A tryptophan on a helix lined with arginines marks this site on 2-phospho-L-lactate guanylyltransferase from Alphaproteobacteria, the target of a 70-residue minibinder. Every structure and binding outcome here comes from computation, not experiment.

Target sequence: MVPVTGRPHVLIFAKAPRLGQAKTRLARGVGAVAAWRTKRRLDALTCRIARSPAWDSVLAVAPDRAIHATFPGAWPADLARIGQGKGDLGHRMARALRRFGRGPVCIIGSDLPDLKTADLTAAFGRLKRHDVVLGPATDGGYWLIGMTPRAARRAHLAPVRWSSPHTLADTLAVLPRGWRVGYLRELEDVDDAASLKRSSQRRLARV

Starting binder: MKMTKEEIEEYKELIKEAYEYAKNPGKDGKLLTKEQIESILKAIKEVDKDSVPGMDEFEEFLKEYLKKLK

This is the structural model for those sequences.
């Protein structure tokens, strides 16, 4: 008898899509309403992409009070929610990884118009041969971190310079040296008017 | 020009967001700024007011709110 591994989980880290509180760089370029609409639509897309019979999905929200808020058209009412809690992004992610570490677990952001469900399938595939999987972002961060159950239960992501071009490198530096790291394809976050325009042009080119 | 159902629902959510800030100032530690109110007023000028219930009242509310900020 092999040990029973819990179901895989995808944790979607998202700030509440409140007018003027998310996508402030984008808002400078396109205005507050357009930035707010973009945030709502990206959250809705991410929640749809993350659904699969192969895993359970959970929305990990900030601030914690957003657990009980309604955002029709952005956050599905039937998706389970948890609060991210306190601390920097590394503490919040490590706590979530440990909480869901009975099975393989992936954390994703919500700023990725090019994300596909197949990317998440590939992430769990990498975890069959690696302790950690990372999806690199063009800005020097990552759009996904995934861990096996054993790695997730030991997760510790500090010190890391968050919101910087050093984020991926710092994360790699704090992982135990014997852990194997797999990589997914690179994606670009939507964070300003230029990246929004590039993502729109990529979607038109595929038609 | 008819608005899509999705567009109508987005404008309804925009109205709720703006009223929530005005009704509960400091609830999330933030108030709508003059710039944000002006962005909303610009965005709603192109809306078919008959398609979104309460849009006329909302526009008047925002104009009065803007006066309070000046």

The tryptophan is target W36, with R37, R40 and R41 just after it and A32 and V33 just before. A target loop adds R18, L19 and Q21. Each variant is compared with the parent sequence, meaning the best design so far.

## Variant 1: E10K, K30S, S39T

Computationally, the binder carrying E10K, K30S and S39T binds far less favorably than the parent sequence. In the parent, binder E10 forms salt bridges with target R37 and R41, K30 rests against target Q21, and S39 hydrogen-bonds to the backbone of target A32. The variant has no reliable pose. A lysine facing arginines may be repelled, but the swaps cannot be judged separately.

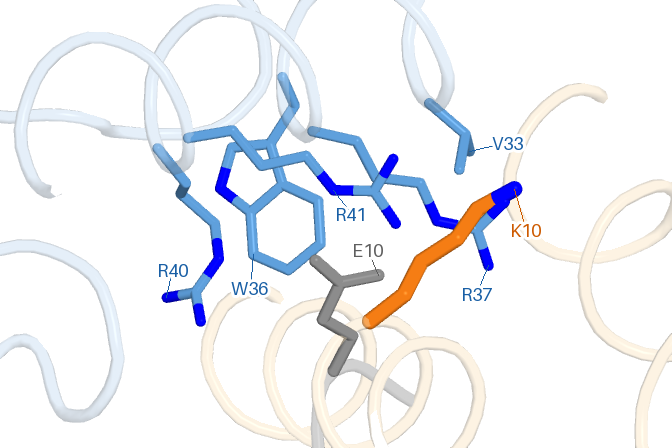
E10K laid onto the parent's pose near target R37, R40 and R41, with the old side chain gray, the new one orange and target residues blue. Dashes in these pictures mark polar contacts in a single prediction; the discussion ignores those that don't recur across predictions.

## Variant 2: K30G

Predicted binding after K30G deteriorates sharply. Glycine removes the binder loop side chain that lies against target Q21, and generally makes a loop more flexible. Either effect could matter in this parent, but the complex is too uncertain to tell.

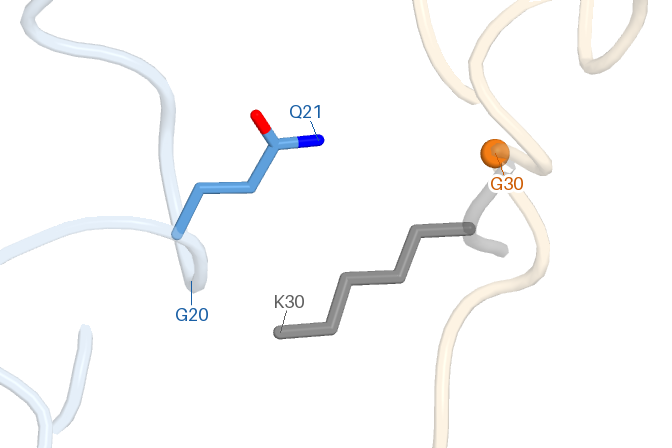
K30G laid onto the parent's pose beside target G20 and Q21.

## Variant 3: E13Q, K30G, A43I

The mutant combining E13Q, K30G and A43I looks like a step backward in the predictions. In the parent, E13 on the binder's first helix meets target W36, R40 and P72, while A43 on the second meets target V33. The new contacts cannot be placed with confidence. The setback is smaller than with K30G alone, so neither added swap can be assumed harmful.

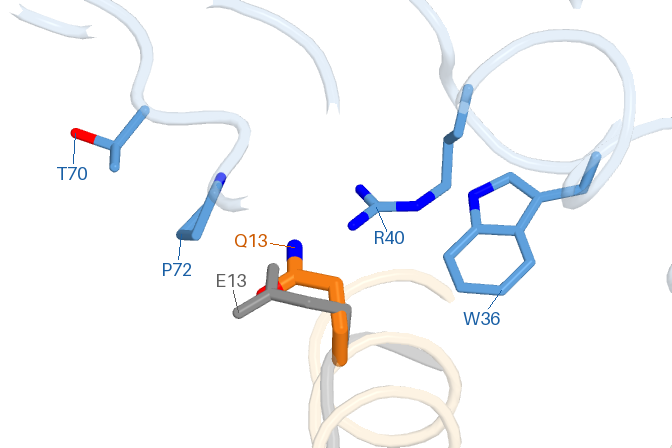
E13Q with target W36, R40, T70 and P72.

## Variant 4: E17W

Relative to the parent sequence, E17W is predicted to bind far worse. Binder E17, on the first helix, lies against target R18 and W36, pairs with the charge of R18 and hydrogen-bonds to the backbone of target L19. No dependable pose emerges, but a bulky, neutral indole presumably cannot replace those carboxylate interactions.

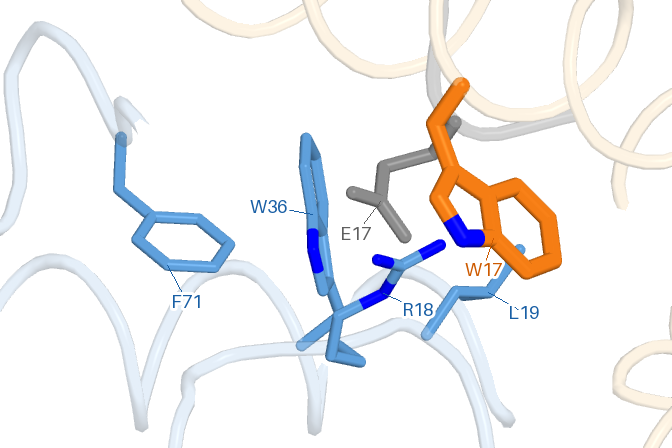
E17W laid onto the parent's pose among target R18, L19, W36 and F71.

## Variant 5: L32K

The L32K variant shows much better predicted binding and becomes the parent sequence. Binder L32, in a loop, only grazes target L19, and the lysine makes no lasting target contact. Binder Y11 also stops packing against target R37. These contacts do not explain the gain, though lysine may suit a solvent-facing position in this parent.

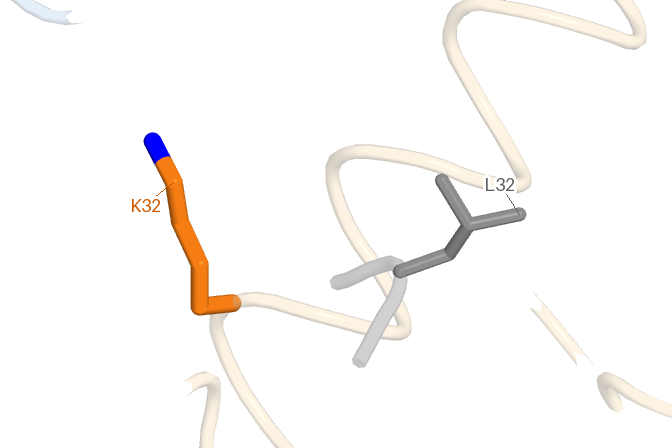
L32K, with the old binder laid onto the new pose and no target residue close enough to draw.

## Variant 6: E10D

Computationally, the binder carrying E10D binds less favorably than the parent sequence. The shorter acid keeps the salt bridges to target R37 and R41 and adds one to R40, while binder E6 also pairs with target R41. However, position 10 no longer packs against target W36. That loss may outweigh the new charge pairs in this background, since salt bridges exposed to water often contribute little.

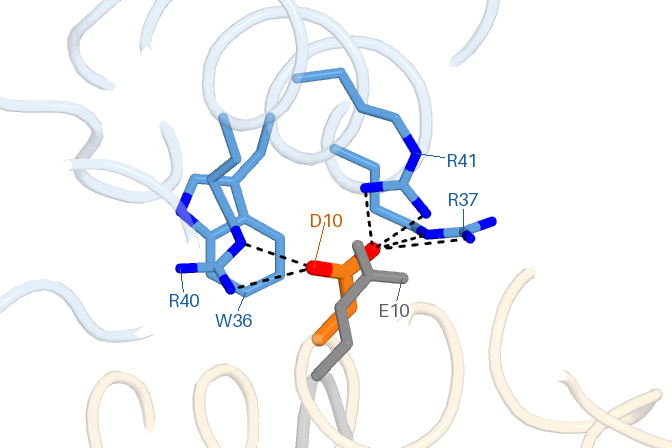
E10D with target W36, R37, R40 and R41.

## Variant 7: E13K, E17F, G54S

Modelled binding after E13K, E17F and G54S deteriorates greatly, leaving no trustworthy pose. E13K puts a positive charge where the binder meets target R40, and E17F removes the acid that engages target R18 and the L19 backbone. Binder G54, in a loop, has no stable target contact. The lost acids are the likelier cause, although this variant isolates neither.

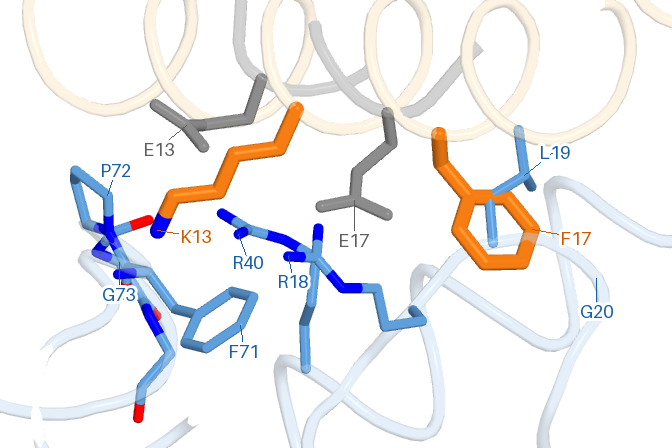
E17F and E13K laid onto the parent's pose near target R18, L19, R40 and P72.

## Variant 8: I40M

Honestly, the I40M mutant looks like a large step backward in predicted binding. Binder I40, on the second helix, sits against target L19 and V33. Methionine is also hydrophobic, but it is longer, unbranched and more flexible. Shape may therefore matter here, though the variant's placement is too uncertain to confirm it.

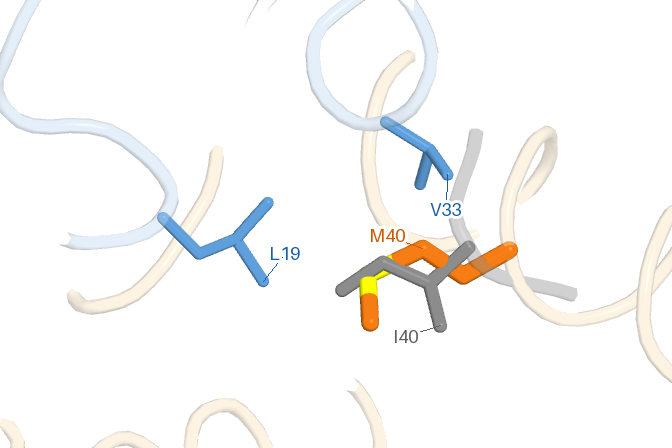
I40M laid onto the parent's pose beside target L19 and V33.

## Variant 9: Q36L

Relative to the parent sequence, Q36L is expected to bind better, and it is carried forward. Binder Q36, on the second helix, only brushes target G20 and A32, whereas leucine settles against target L19 and A32. Binder S39 also gains a hydrogen bond to the backbone of target V33. A nonpolar side chain probably suits this hydrophobic patch better than an amide does.

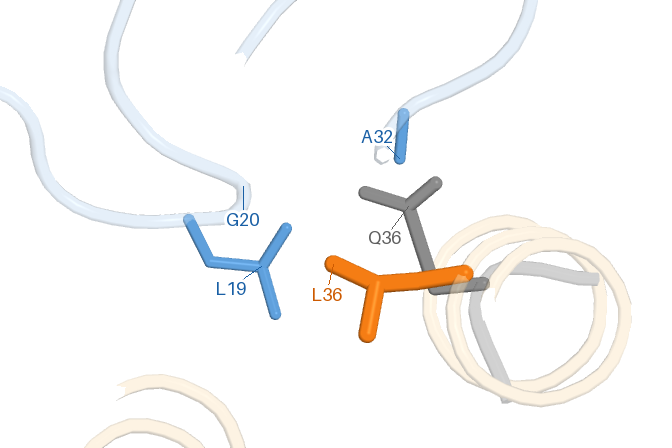
Q36L with target L19, G20 and A32.

## Variant 10: E10D, K30G, K32L

The variant with E10D, K30G and K32L shows better computed binding and becomes the parent sequence. Binder D10 again trades contact with target W36 for a salt bridge to R40. In the binder loop, K30 has no persistent target contact in the outgoing parent, and G30 just grazes target Q21. Position 32, now back to leucine, has no regular partner before or after.

Elsewhere, binder E6 and E7 gain salt bridges to target R41 and R37, respectively. Binder Y11 gains packing against target V33 but loses its hydrogen bond to R37. Binder K16 loses its hydrogen bond to the target T70 backbone, and binder E17 its salt bridge to target R18.

E10D and K30G each hurt alone in earlier parents, and K32L reverses a large gain. Their effects appear to depend on one another or on Q36L, so no single swap earns the credit.

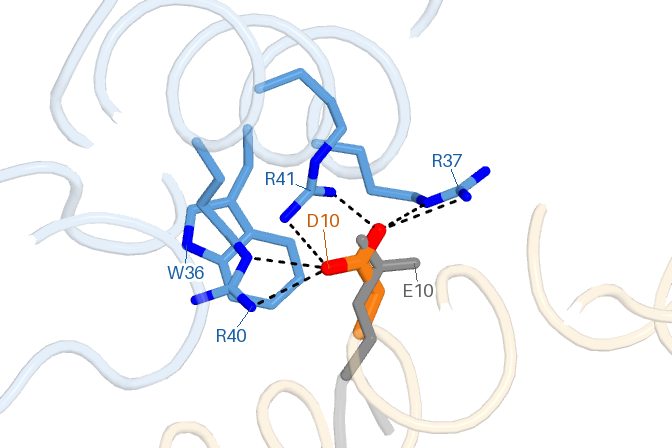
E10D beside target W36, R37, R40 and R41.

## Variant 11: D28Y

Computationally, the binder carrying D28Y binds comparably to the parent sequence, which is retained. Binder D28, in a loop, forms salt bridges with target R18 and R65. Tyrosine instead lies against both arginines and keeps the backbone hydrogen bond to target Q21, while binder E9 gains a hydrogen bond to the target G73 backbone. These contacts may offset the lost charge pairing.

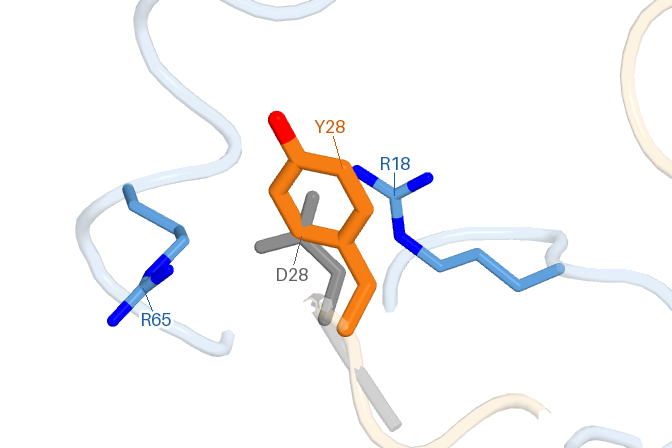
D28Y with target R18 and R65.

## Variant 12: D10W

Predicted binding after D10W deteriorates steeply. The tryptophan packs against target W36, R37 and R40 but gives up the salt bridges to R37, R40 and R41. Binder E7 also loses its bridge to target R37, and binder Y11 its contact with target V33. Aromatic surface seems a poor substitute for charge within this arginine cluster.

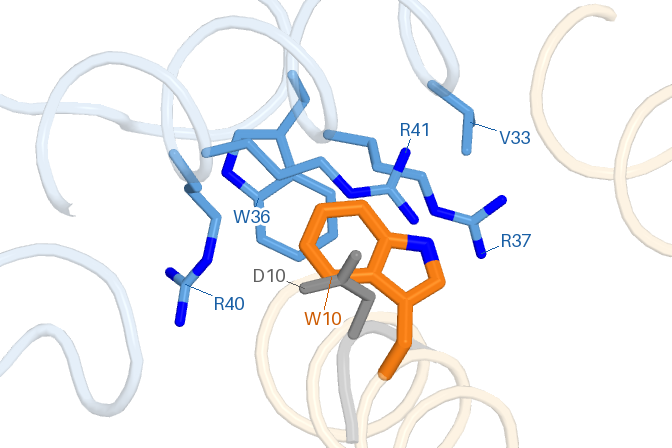
D10W with target V33, W36, R37, R40 and R41.

## Variant 13: E7D

The E7D mutant looks like a wash in the predictions and is not kept. Binder E7, on the first helix, packs against target R37 and pairs with its charge. Aspartate keeps that salt bridge and adds one to target R41 but loses the packing, and binder Y11 leaves target V33. The gains and losses may cancel.

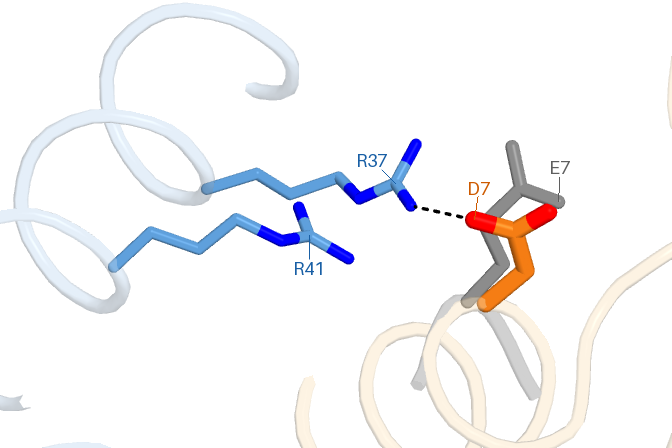
E7D with target R37 and R41.

## Variant 14: D10N

Relative to the parent sequence, D10N is predicted to bind worse. Asparagine still touches target R37 and hydrogen-bonds to R40, but the salt bridges disappear, as does the packing of binder Y11 against target V33 and R37. Because asparagine is close to aspartate in size, the result points to negative charge as important at position 10.

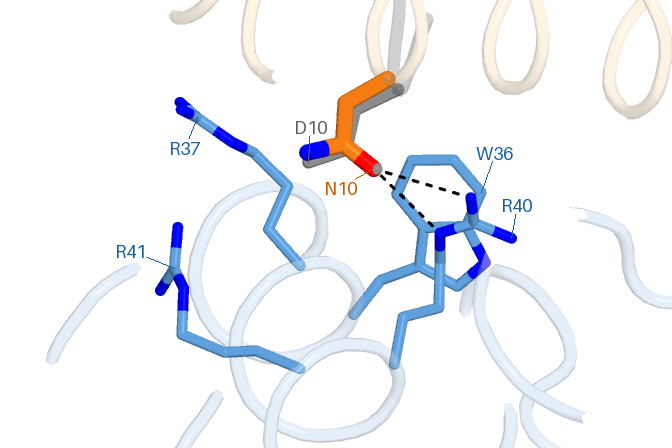
D10N with target W36, R37, R40 and R41.

## Variant 15: E7R

The E7R variant shows essentially unchanged predicted binding, so the parent sequence stays. Arginine still lies against target R37, now setting like charges close together, and binder Y11 loses contact with target V33 and R37. Tolerance of this charge reversal suggests that the salt bridge at position 7 contributes little.

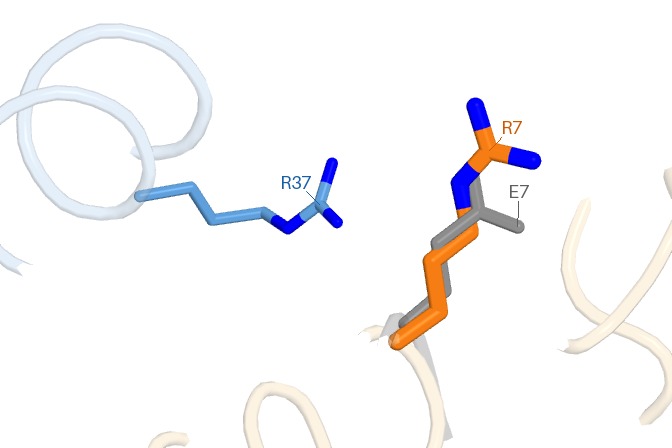
E7R with target R37.

## What this target wants

The best design overall is variant 10, which differs from the start by E10D, K30G and Q36L and is predicted to bind far better, with a confidently modelled interface.

Final binder: MKMTKEEIEDYKELIKEAYEYAKNPGKDGGLLTKELIESILKAIKEVDKDSVPGMDEFEEFLKEYLKKLK

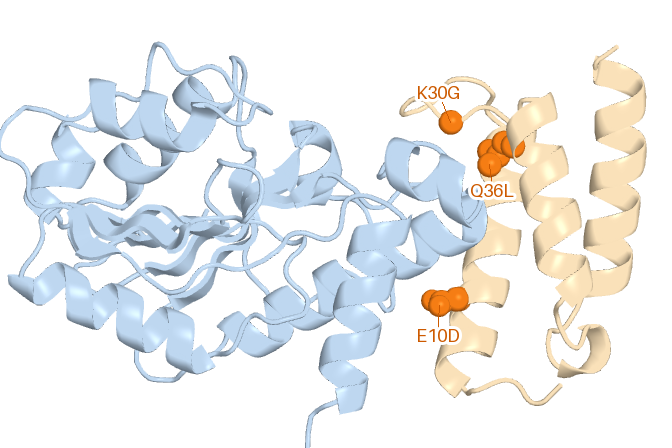
The whole final complex, with the target pale blue, the binder pale orange and side chains that differ from the start as orange spheres.

On the binder's first helix, the predictions favor an acid at position 10, facing target R37, R40 and R41, with the choice of aspartate or glutamate apparently depending on the surrounding sequence. They also favor keeping binder E17 beside target R18, L19 and W36. Binder E13 and L14 cover target W36, and binder Y21 hydrogen-bonds to the target loop, although none of these is tested alone.

On the second helix, they favor branched hydrophobic side chains: leucine at binder position 36 against target L19, and isoleucine at 40 against target V33. Binder position 7 tolerates either charge, and 28 accepts tyrosine in place of aspartate. Binder loop positions 30 and 32 need reassessing in each new background.

The predictions argue against neutral replacements at binder position 10, tryptophan at 17 and methionine at 40. Lysine at 10 or 13 and phenylalanine at 17 are also suspect, though that evidence comes only from combined swaps.